Editing a minibinder against head completion nuclease

The binder covered a surface of head completion nuclease made up of helical segments, neighbouring strands and the loops between them. It was a helical minibinder of 71 residues. All structures and binding outcomes here were predicted by computer, and none was measured.

Target sequence, possibly one domain of the protein: MQKFNPAKITNTKQAQGVYAITNIKKYNSSNPPIYRSSWEKDVMIALDLNPAVLEWAVEPFSIPYTCPVDGKVKNYWPDFLVKYIDISTGKEKIQLLEIKPEKQCHLQLAKTKKAKIIVLVNQAKWAAAYAFCQKNGIEFKVINETTLFRKK

Starting binder sequence: HDTPAERRRKRQYEFIFLLKLMITLGEVTPEAQAIIDAGLARIRRGEIITLAELKRLFDELYEAGKRARDQ

Modelled complex:
């Protein structure tokens, strides 16, 4: 399968939805880097430009989980897989990232029945992802407002 | 003078700035923290951090990490 070639994508005013990669050698996927939110685009900018990032991919693979609404096994596609150098230690690490607003992470912040269901489904997805990552030497992180504004 | 909407927008810019810088950071050294805090102060004053400046900040954090490890 041929590696994604950014020269074939217009990256001007038509670049919404597909990120215009600057450092193509770091992008390790045949799929175009499609973003569905401004936060996802901002993460792509960081992954592309940060010299500590060695490789990155969007929606790298699926993780099966049991949906708490209907009891059926479904597939979860996390946002990013990132291989990087932890600049505090100099060691290579692999992260699986999910970017999600705080309100969709915690039941106490969900005010409606629909919002609570969204949180329960997210929690089921992320429990499966934590287990998968633990077995595979990958750090799984859910990034939200709290994880970034709190120190330590 | 900030309106509520302007305060919310500045908070969002702070979050996005931190999101971009903190992905690869382990423990944040004092030098790294100073770089981050200077960027946050600029955002709080209403400045826009350009992509060129963001790249420079990434390079600064990377080199600061190397210096801390080499000492």

Every edit was to the binder, and each mutant was built on the best design so far, initially the starting sequence.

Logged lysine in place of Tyr62 and glutamate in place of Arg69. Predicted affinity for the target worsened greatly. From the third helix, Tyr62 had rested on target Pro51, Ala52 and Ile87, while Arg69 had hydrogen-bonded to the backbone of target Ile87. The mutant could not be placed reliably. Losing an aromatic cover for nonpolar residues may have mattered, but the edits were not separated.

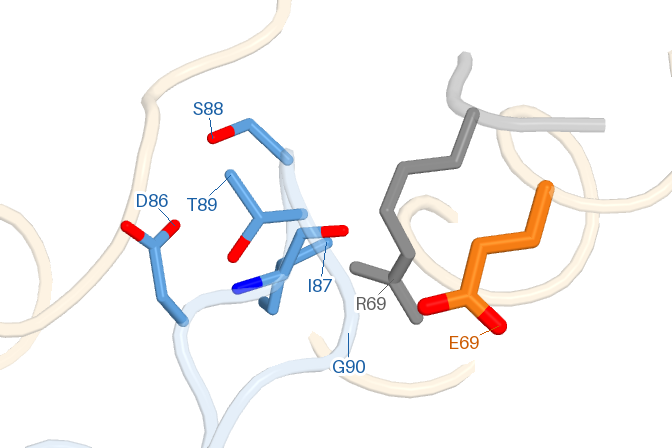
Glutamate in place of Arg69 near target Asp86 to Gly90, with the old side chain gray, the new one orange and target residues blue. Only one of the repeated predictions is pictured each time, with dashes for its possible hydrogen bonds; the text counts only contacts that most of the models share.

Versus the best design so far, the mutant with tyrosine in place of Arg11 and glutamine in place of Phe58 was predicted to be a much weaker binder. Arg11, in the first helix, had only grazed target Phe149, whereas Phe58, in the third, had lain across target Ala46, Leu49, Asn50 and Pro51. No dependable pose emerged. A polar amide plausibly suited that largely nonpolar patch poorly.

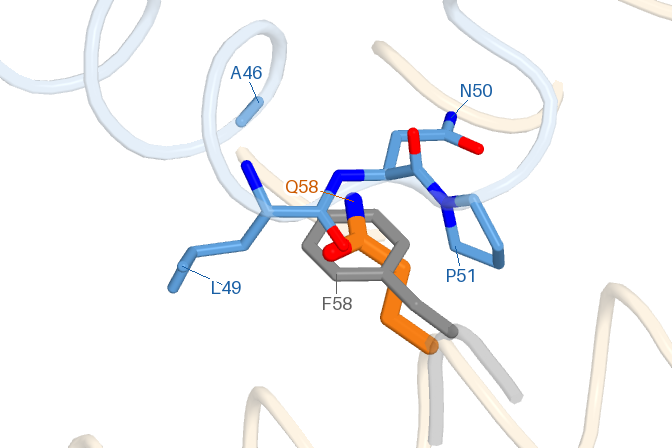
Glutamine in place of Phe58, with target Ala46, Leu49, Asn50 and Pro51.

For the mutant with lysine in place of Arg11 and leucine in place of Arg69, the predicted strength of binding shrank. Lys11 made no lasting contact. Leu69 still leaned on the target's loop at Ile87 to Thr89, but its hydrocarbon side chain could not supply arginine's hydrogen bond. Either edit could have been responsible.

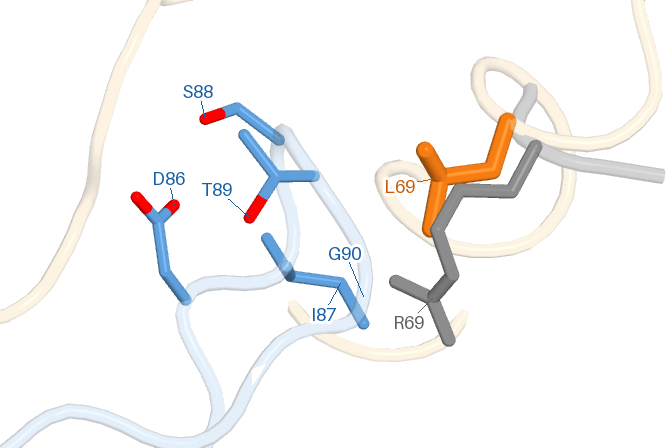
Leucine in place of Arg69, with target Asp86 to Gly90.

The next entry, serine in place of Phe15 and alanine in place of Leu54, was computed to be very unfavorable for binding. Phe15, in the first helix, had sat against target Trp39, Asn144, Glu145, Leu148 and Phe149, and Leu54, in the third, had brushed target Ile45. Both side chains became much smaller, and the mutant's placement was too uncertain to show which mattered.

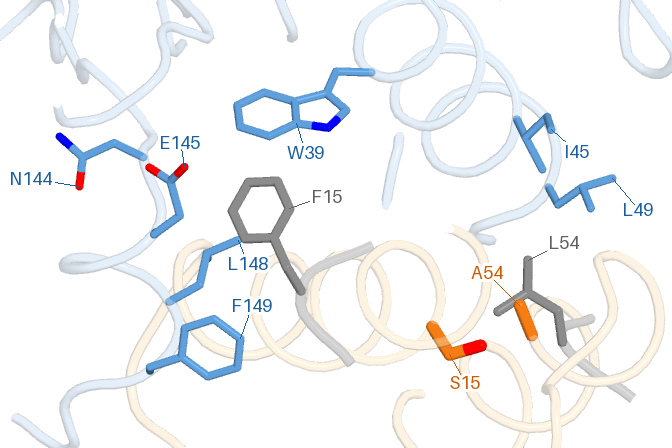
Serine in place of Phe15 and alanine in place of Leu54, laid onto the earlier pose near target Trp39, Ile45, Leu148 and Phe149.

Logged lysine in place of Phe15, alone. Predicted affinity improved, and this became the best design so far. The ring's broad packing gave way to glancing contact with target Glu145 and Phe149, and binder Leu18 lost its hold on target Leu148. A positive charge may have suited the nearby glutamate, but these thinner contacts did not explain the gain.

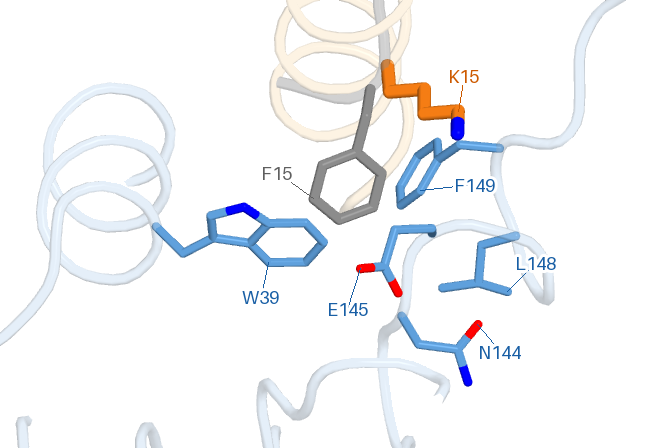
Lysine in place of Phe15, with target Trp39, Glu145, Leu148 and Phe149.

Against that design, the mutant with threonine in place of Ile23, valine in place of Leu40 and leucine in place of Arg69 was expected to bind far more weakly. Ile23, in the first helix, had packed against target Val43 and made a backbone hydrogen bond to target Gln95. The smaller, more polar threonine merely grazed target Lys141. Leu69 kept only target Thr89, and position 40, in the second helix, had no stable contact either way. The pose shifted, and binder Leu25 left target Ile87.

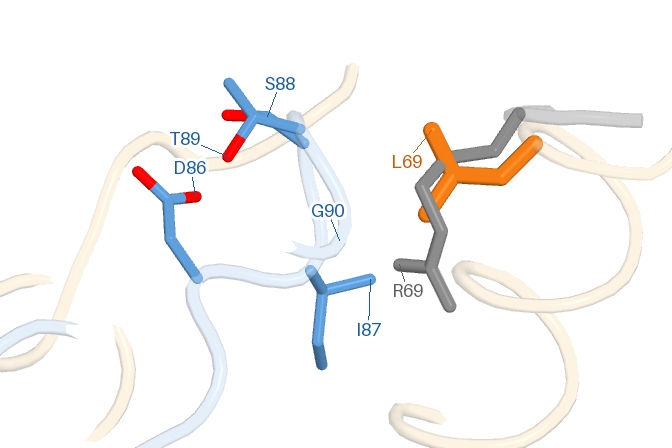
Leucine in place of Arg69, beside target Asp86 to Gly90.

With alanine in place of Asp59 and arginine in place of Leu61, the modelled strength of binding shrank sharply. These third-helix residues had only skimmed target Pro51 and Ile87, respectively, and the mutant had no reliable pose. Such light contacts did not account for the drop, though a bulky charge at position 61 might have disturbed the binder's own packing.

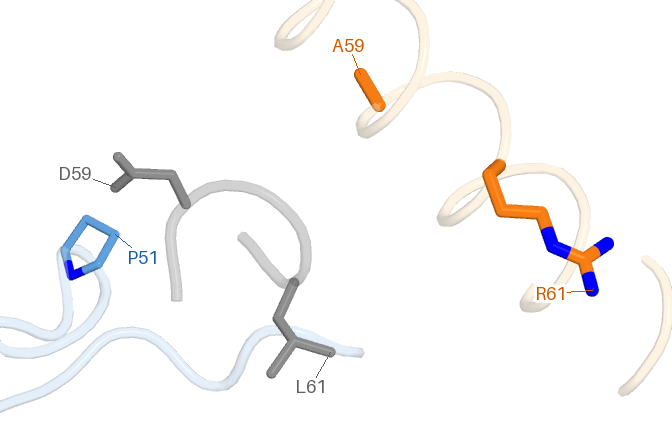
Arginine in place of Leu61 and alanine in place of Asp59, laid onto the earlier pose near target Pro51.

An entry combining tyrosine in place of Leu54, isoleucine in place of Asp59 and threonine in place of Leu61 had a strongly unfavorable predicted effect on binding. All three had been peripheral, with Leu54 just reaching target Ile45 and Leu49. No trustworthy complex resulted. Isoleucine and threonine branch close to the backbone and favor helices less than leucine does, so the third helix may have suffered.

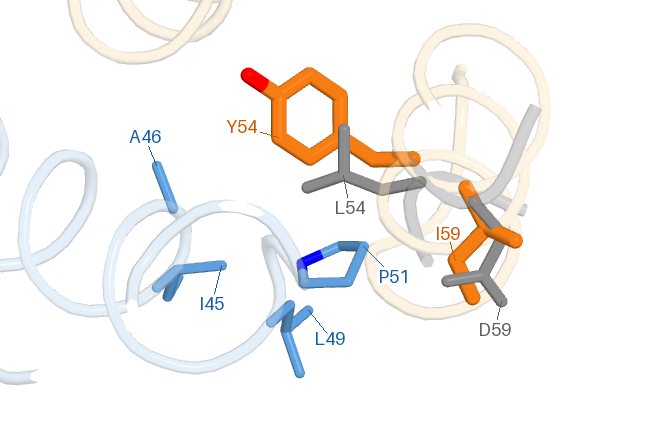
Tyrosine in place of Leu54 and isoleucine in place of Asp59, laid onto the earlier pose near target Ile45, Ala46, Leu49 and Pro51.

Logged phenylalanine in place of Met22 and tyrosine in place of Phe58. Predicted affinity worsened. Position 22, in the first helix, had no persistent contact before or after. Tyr58 retained target Ala46, Leu49 and Asn50 but lost Pro51, so the added hydroxyl may have displaced the ring.

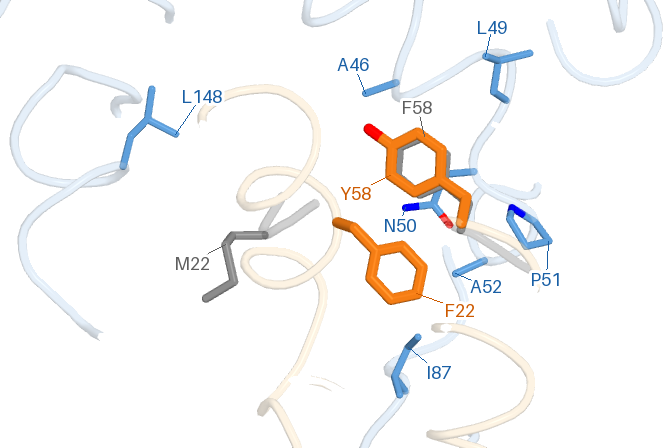
Tyrosine in place of Phe58 and phenylalanine in place of Met22, with target Ala46, Leu49, Asn50, Pro51 and Leu148.

Versus the best design so far, the mutant with methionine in place of Lys20 and alanine in place of Leu61 was predicted to be a much stronger binder, and both edits were kept. Lys20, in the first helix, had formed a salt bridge with target Asp42. Met20 instead packed on target Ala46 and Asn50, with a backbone hydrogen bond to Asn50, while Ala61 stayed clear of the target. Binder Gln12 now hydrogen-bonded to Asp42 and binder Lys15 reached target Trp39, although binder Phe58 lost target Ala46 and Leu49. A flexible, uncharged side chain may have seated the helix better, but neither edit was tested alone.

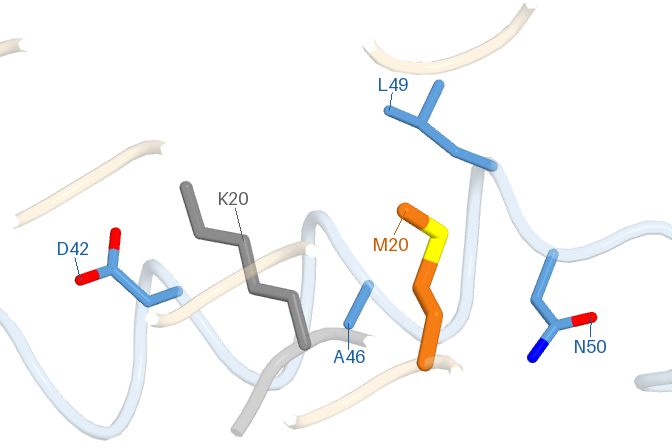
Methionine in place of Lys20, with target Asp42, Ala46, Leu49 and Asn50.

For the mutant with arginine in place of Gln12, aspartate in place of Glu53 and methionine in place of Gly65, the predicted strength of binding grew, and all three were carried forward. Arg12, in the first helix, turned the hydrogen bond with target Asp42 into a salt bridge, despite lying near the like charge of target Lys41. Met65, in the third helix, packed on target Ile87, which glycine had hardly reached. Position 53 remained away from the interface. The charge pairing and the added nonpolar contact could both have helped.

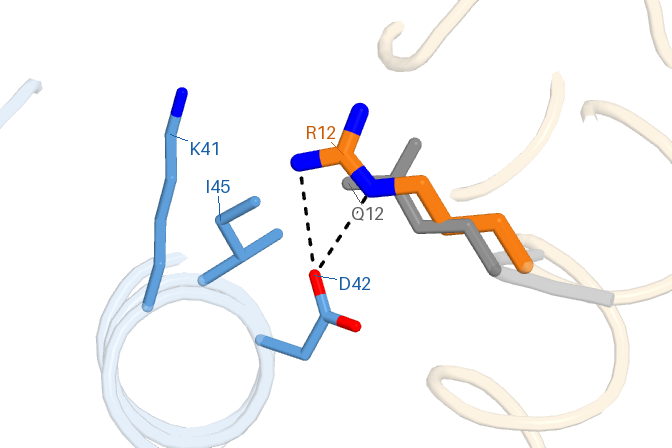
Arginine in place of Gln12, with target Lys41, Asp42 and Ile45.

The entry with valine in place of Arg12 and isoleucine in place of Phe58 was modelled as unfavorable for binding. Valine gave up the salt bridge with target Asp42, and isoleucine only brushed target Pro51, where the ring had covered both Asn50 and Pro51. Binder Thr24 also lost its hydrogen bond to target Asn50. Both replacements probably lacked reach.

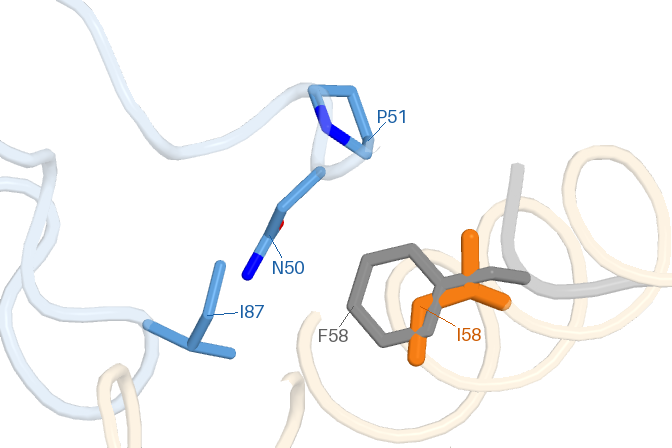
Isoleucine in place of Phe58, with target Asn50, Pro51 and Ile87.

Logged glutamine in place of Arg44. Predicted affinity was roughly maintained, and the edit was not adopted. Neither side chain at this second-helix position engaged the target consistently, which fitted the lack of effect.

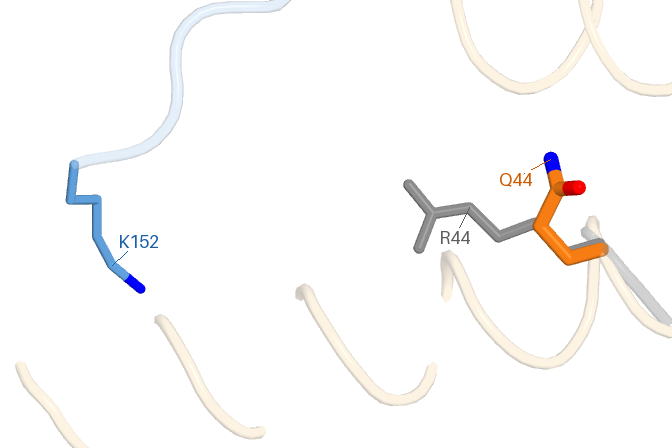
Glutamine in place of Arg44, with target Lys152.

Compared with the best design so far, the mutant with aspartate in place of Glu14, glutamine in place of Lys15 and glutamine in place of Arg44 was expected to be by far the weaker binder. Lys15 had by now settled against target Trp39 and Phe149 and formed a salt bridge with target Asp42. Gln15 offered only a neutral hydrogen bond to Asp42 and packing on target Leu148. Positions 14 and 44 made no regular contact, and the latter edit had been neutral alone, so the lost charge at 15 was the likeliest cause.

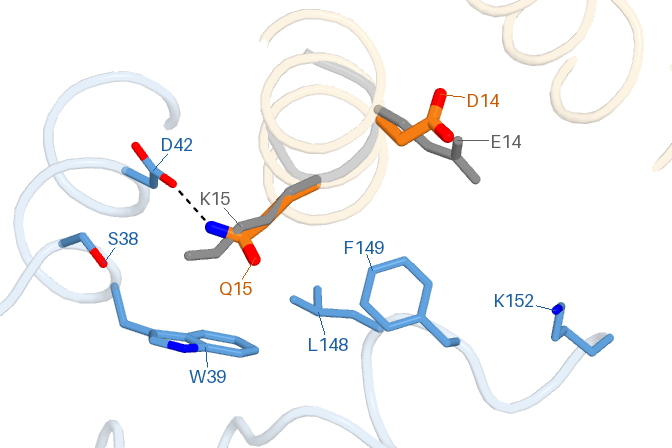
Glutamine in place of Lys15 and aspartate in place of Glu14, with target Trp39, Asp42, Leu148 and Phe149.

With alanine in place of Met20, methionine in place of Thr24 and phenylalanine in place of Tyr62, the computed strength of binding shrank. Ala20 kept target Asn50 but no longer reached Ala46 or Leu49. Thr24, ending the first helix, had hydrogen-bonded to target Asn50, paired backbone to backbone with Ile87 and packed on Ala52, Tyr84 and Ile87. Met24 retained only Ala52. Phe62 preserved the tyrosine's packing, which pointed toward the other edits.

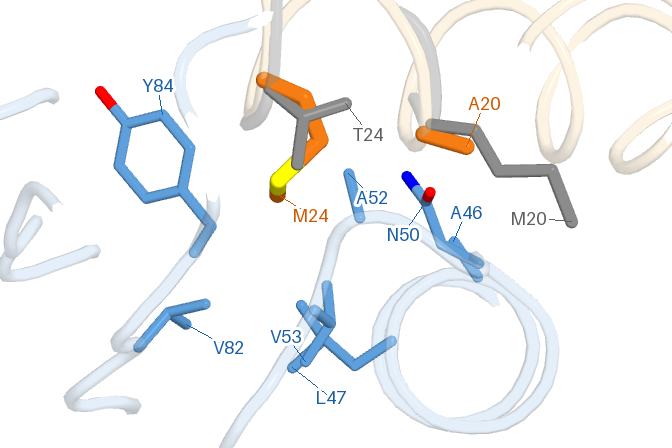
Methionine in place of Thr24 and alanine in place of Met20, with target Ala46, Asn50, Ala52 and Tyr84.

An entry with phenylalanine in place of Arg69 was predicted to be about neutral for binding and was not kept. The ring lay on target Ser88 and gave up the hydrogen bond to the backbone of target Ile87, while binder Gln71 gained one to the backbone of target Gly90. Arginine's bond therefore seemed replaceable in this design.

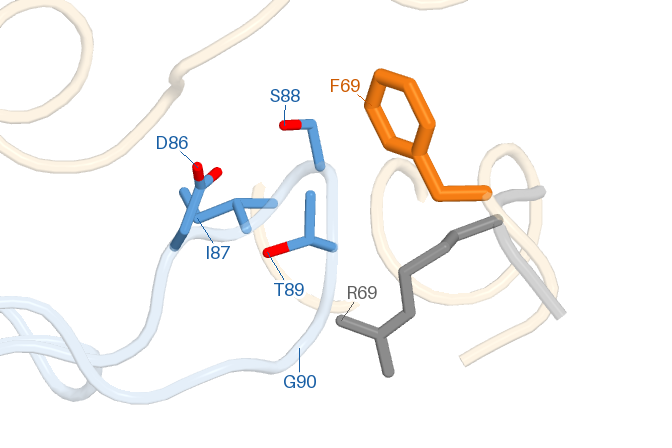
Phenylalanine in place of Arg69, with target Asp86 to Gly90.

Logged tyrosine in place of Ile16, leucine in place of Met22 and leucine in place of Arg69. Predicted affinity worsened greatly. In the first helix, Tyr16 kept target Asp42 and Ile45 but lost Ala46. Met22 had come to lie on target Ile143, Thr147 and Leu148, and leucine missed Ile143. Leu69 touched target Ile87 and Ser88 without a hydrogen bond. Binder Arg12 also lost its salt bridge, suggesting that the bulky tyrosine might have nudged the helix.

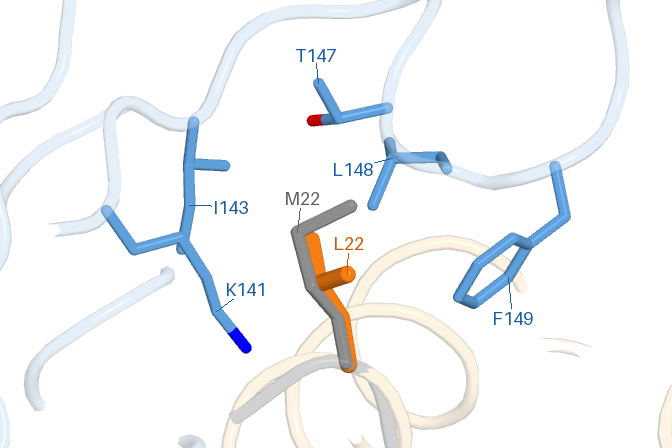
Leucine in place of Met22, with target Lys141, Ile143, Thr147, Leu148 and Phe149.

Versus the best design so far, the mutant with tyrosine in place of Leu19 and leucine in place of Met20 was modelled as a much weaker binder. Leu19, in the first helix, had fitted against target Asp42, Val43 and Leu148. Tyrosine exchanged Asp42 for target Ile143, which binder Met22 lost along with Leu148. Leu20 traded target Leu49 for Leu47 and lost the backbone hydrogen bond to Asn50. Crowding seemed plausible, since both new residues were still largely nonpolar.

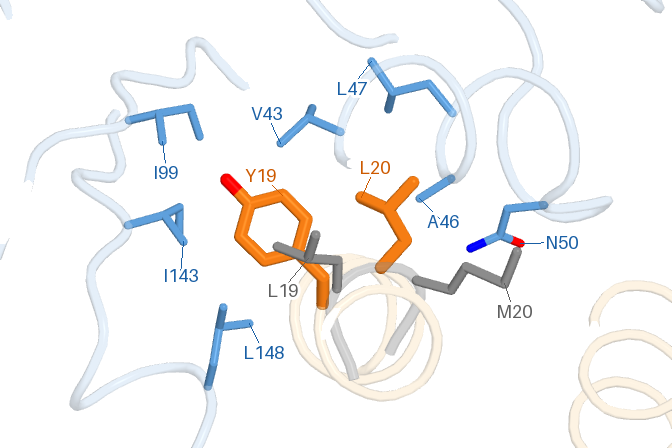
Tyrosine in place of Leu19 and leucine in place of Met20, with target Val43, Ala46, Asn50, Ile143 and Leu148.

For the mutant with isoleucine in place of Leu25 and tyrosine in place of Arg69, the predicted strength of binding shrank. Ile25, in the loop after the first helix, kept target Ile87 but lost Ser88, and Tyr69 packed on both without arginine's hydrogen bond. Binder Thr24 and Glu27 lost hydrogen bonds to target Asn50 and Ser88, respectively. Because a ring at 69 had been tolerated, altered branching in the loop was the more likely cause, though unproven.

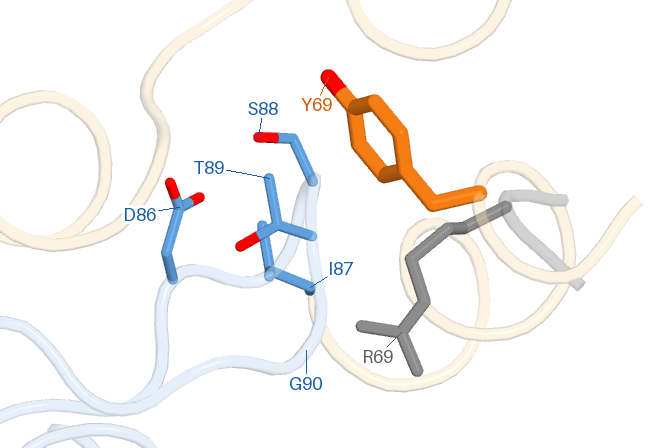
Tyrosine in place of Arg69, with target Asp86 to Gly90.

The best design overall carried Arg12, Lys15, Met20, Asp53, Ala61 and Met65. It had a confidently modelled interface and was predicted to bind far better than the starting design.

Final binder sequence: HDTPAERRRKRRYEKIFLLMLMITLGEVTPEAQAIIDAGLARIRRGEIITLADLKRLFDEAYEAMKRARDQ

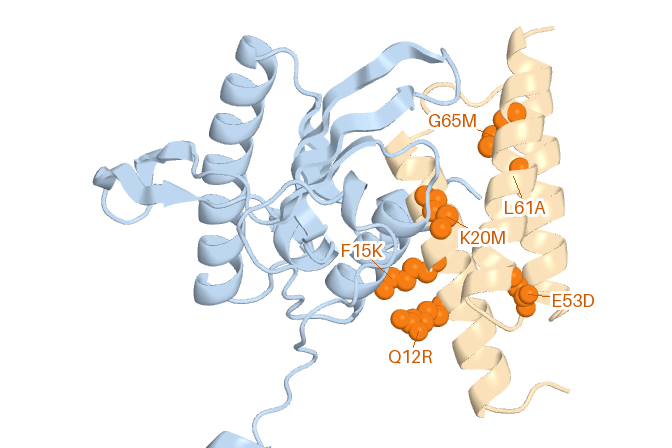
The whole final complex, with the target pale blue, the binder pale orange and side chains that differ from the start as orange spheres.

The predictions favored positive side chains at binder positions 12 and 15, both paired with target Asp42, followed by a closely fitted nonpolar face on the first helix. There, Ile16 and Met20 covered target Ala46 and its neighbours, Leu18, Leu19 and Met22 gathered around target Leu148, and Ile23 met target Leu47 and Leu97. They also favored a small hydrogen-bonding residue, threonine, at 24 beside target Asn50, and leucine at 25, with the binder's backbone bonding along target Asp86 to Ser88. On the third helix they favored phenylalanine at 58 and an aromatic ring at 62 over target Pro51, with methionine at 65 against target Ile87. Position 69 accepted arginine or phenylalanine, and position 44 mattered little.

The changes to avoid, inferred mostly from combined edits, were removing the charge at 12 or 15, putting large rings at 16 or 19, shortening or branching the methionines at 20 and 22, altering residues 23 to 25, replacing Phe58, and placing a charge at 61 or 62.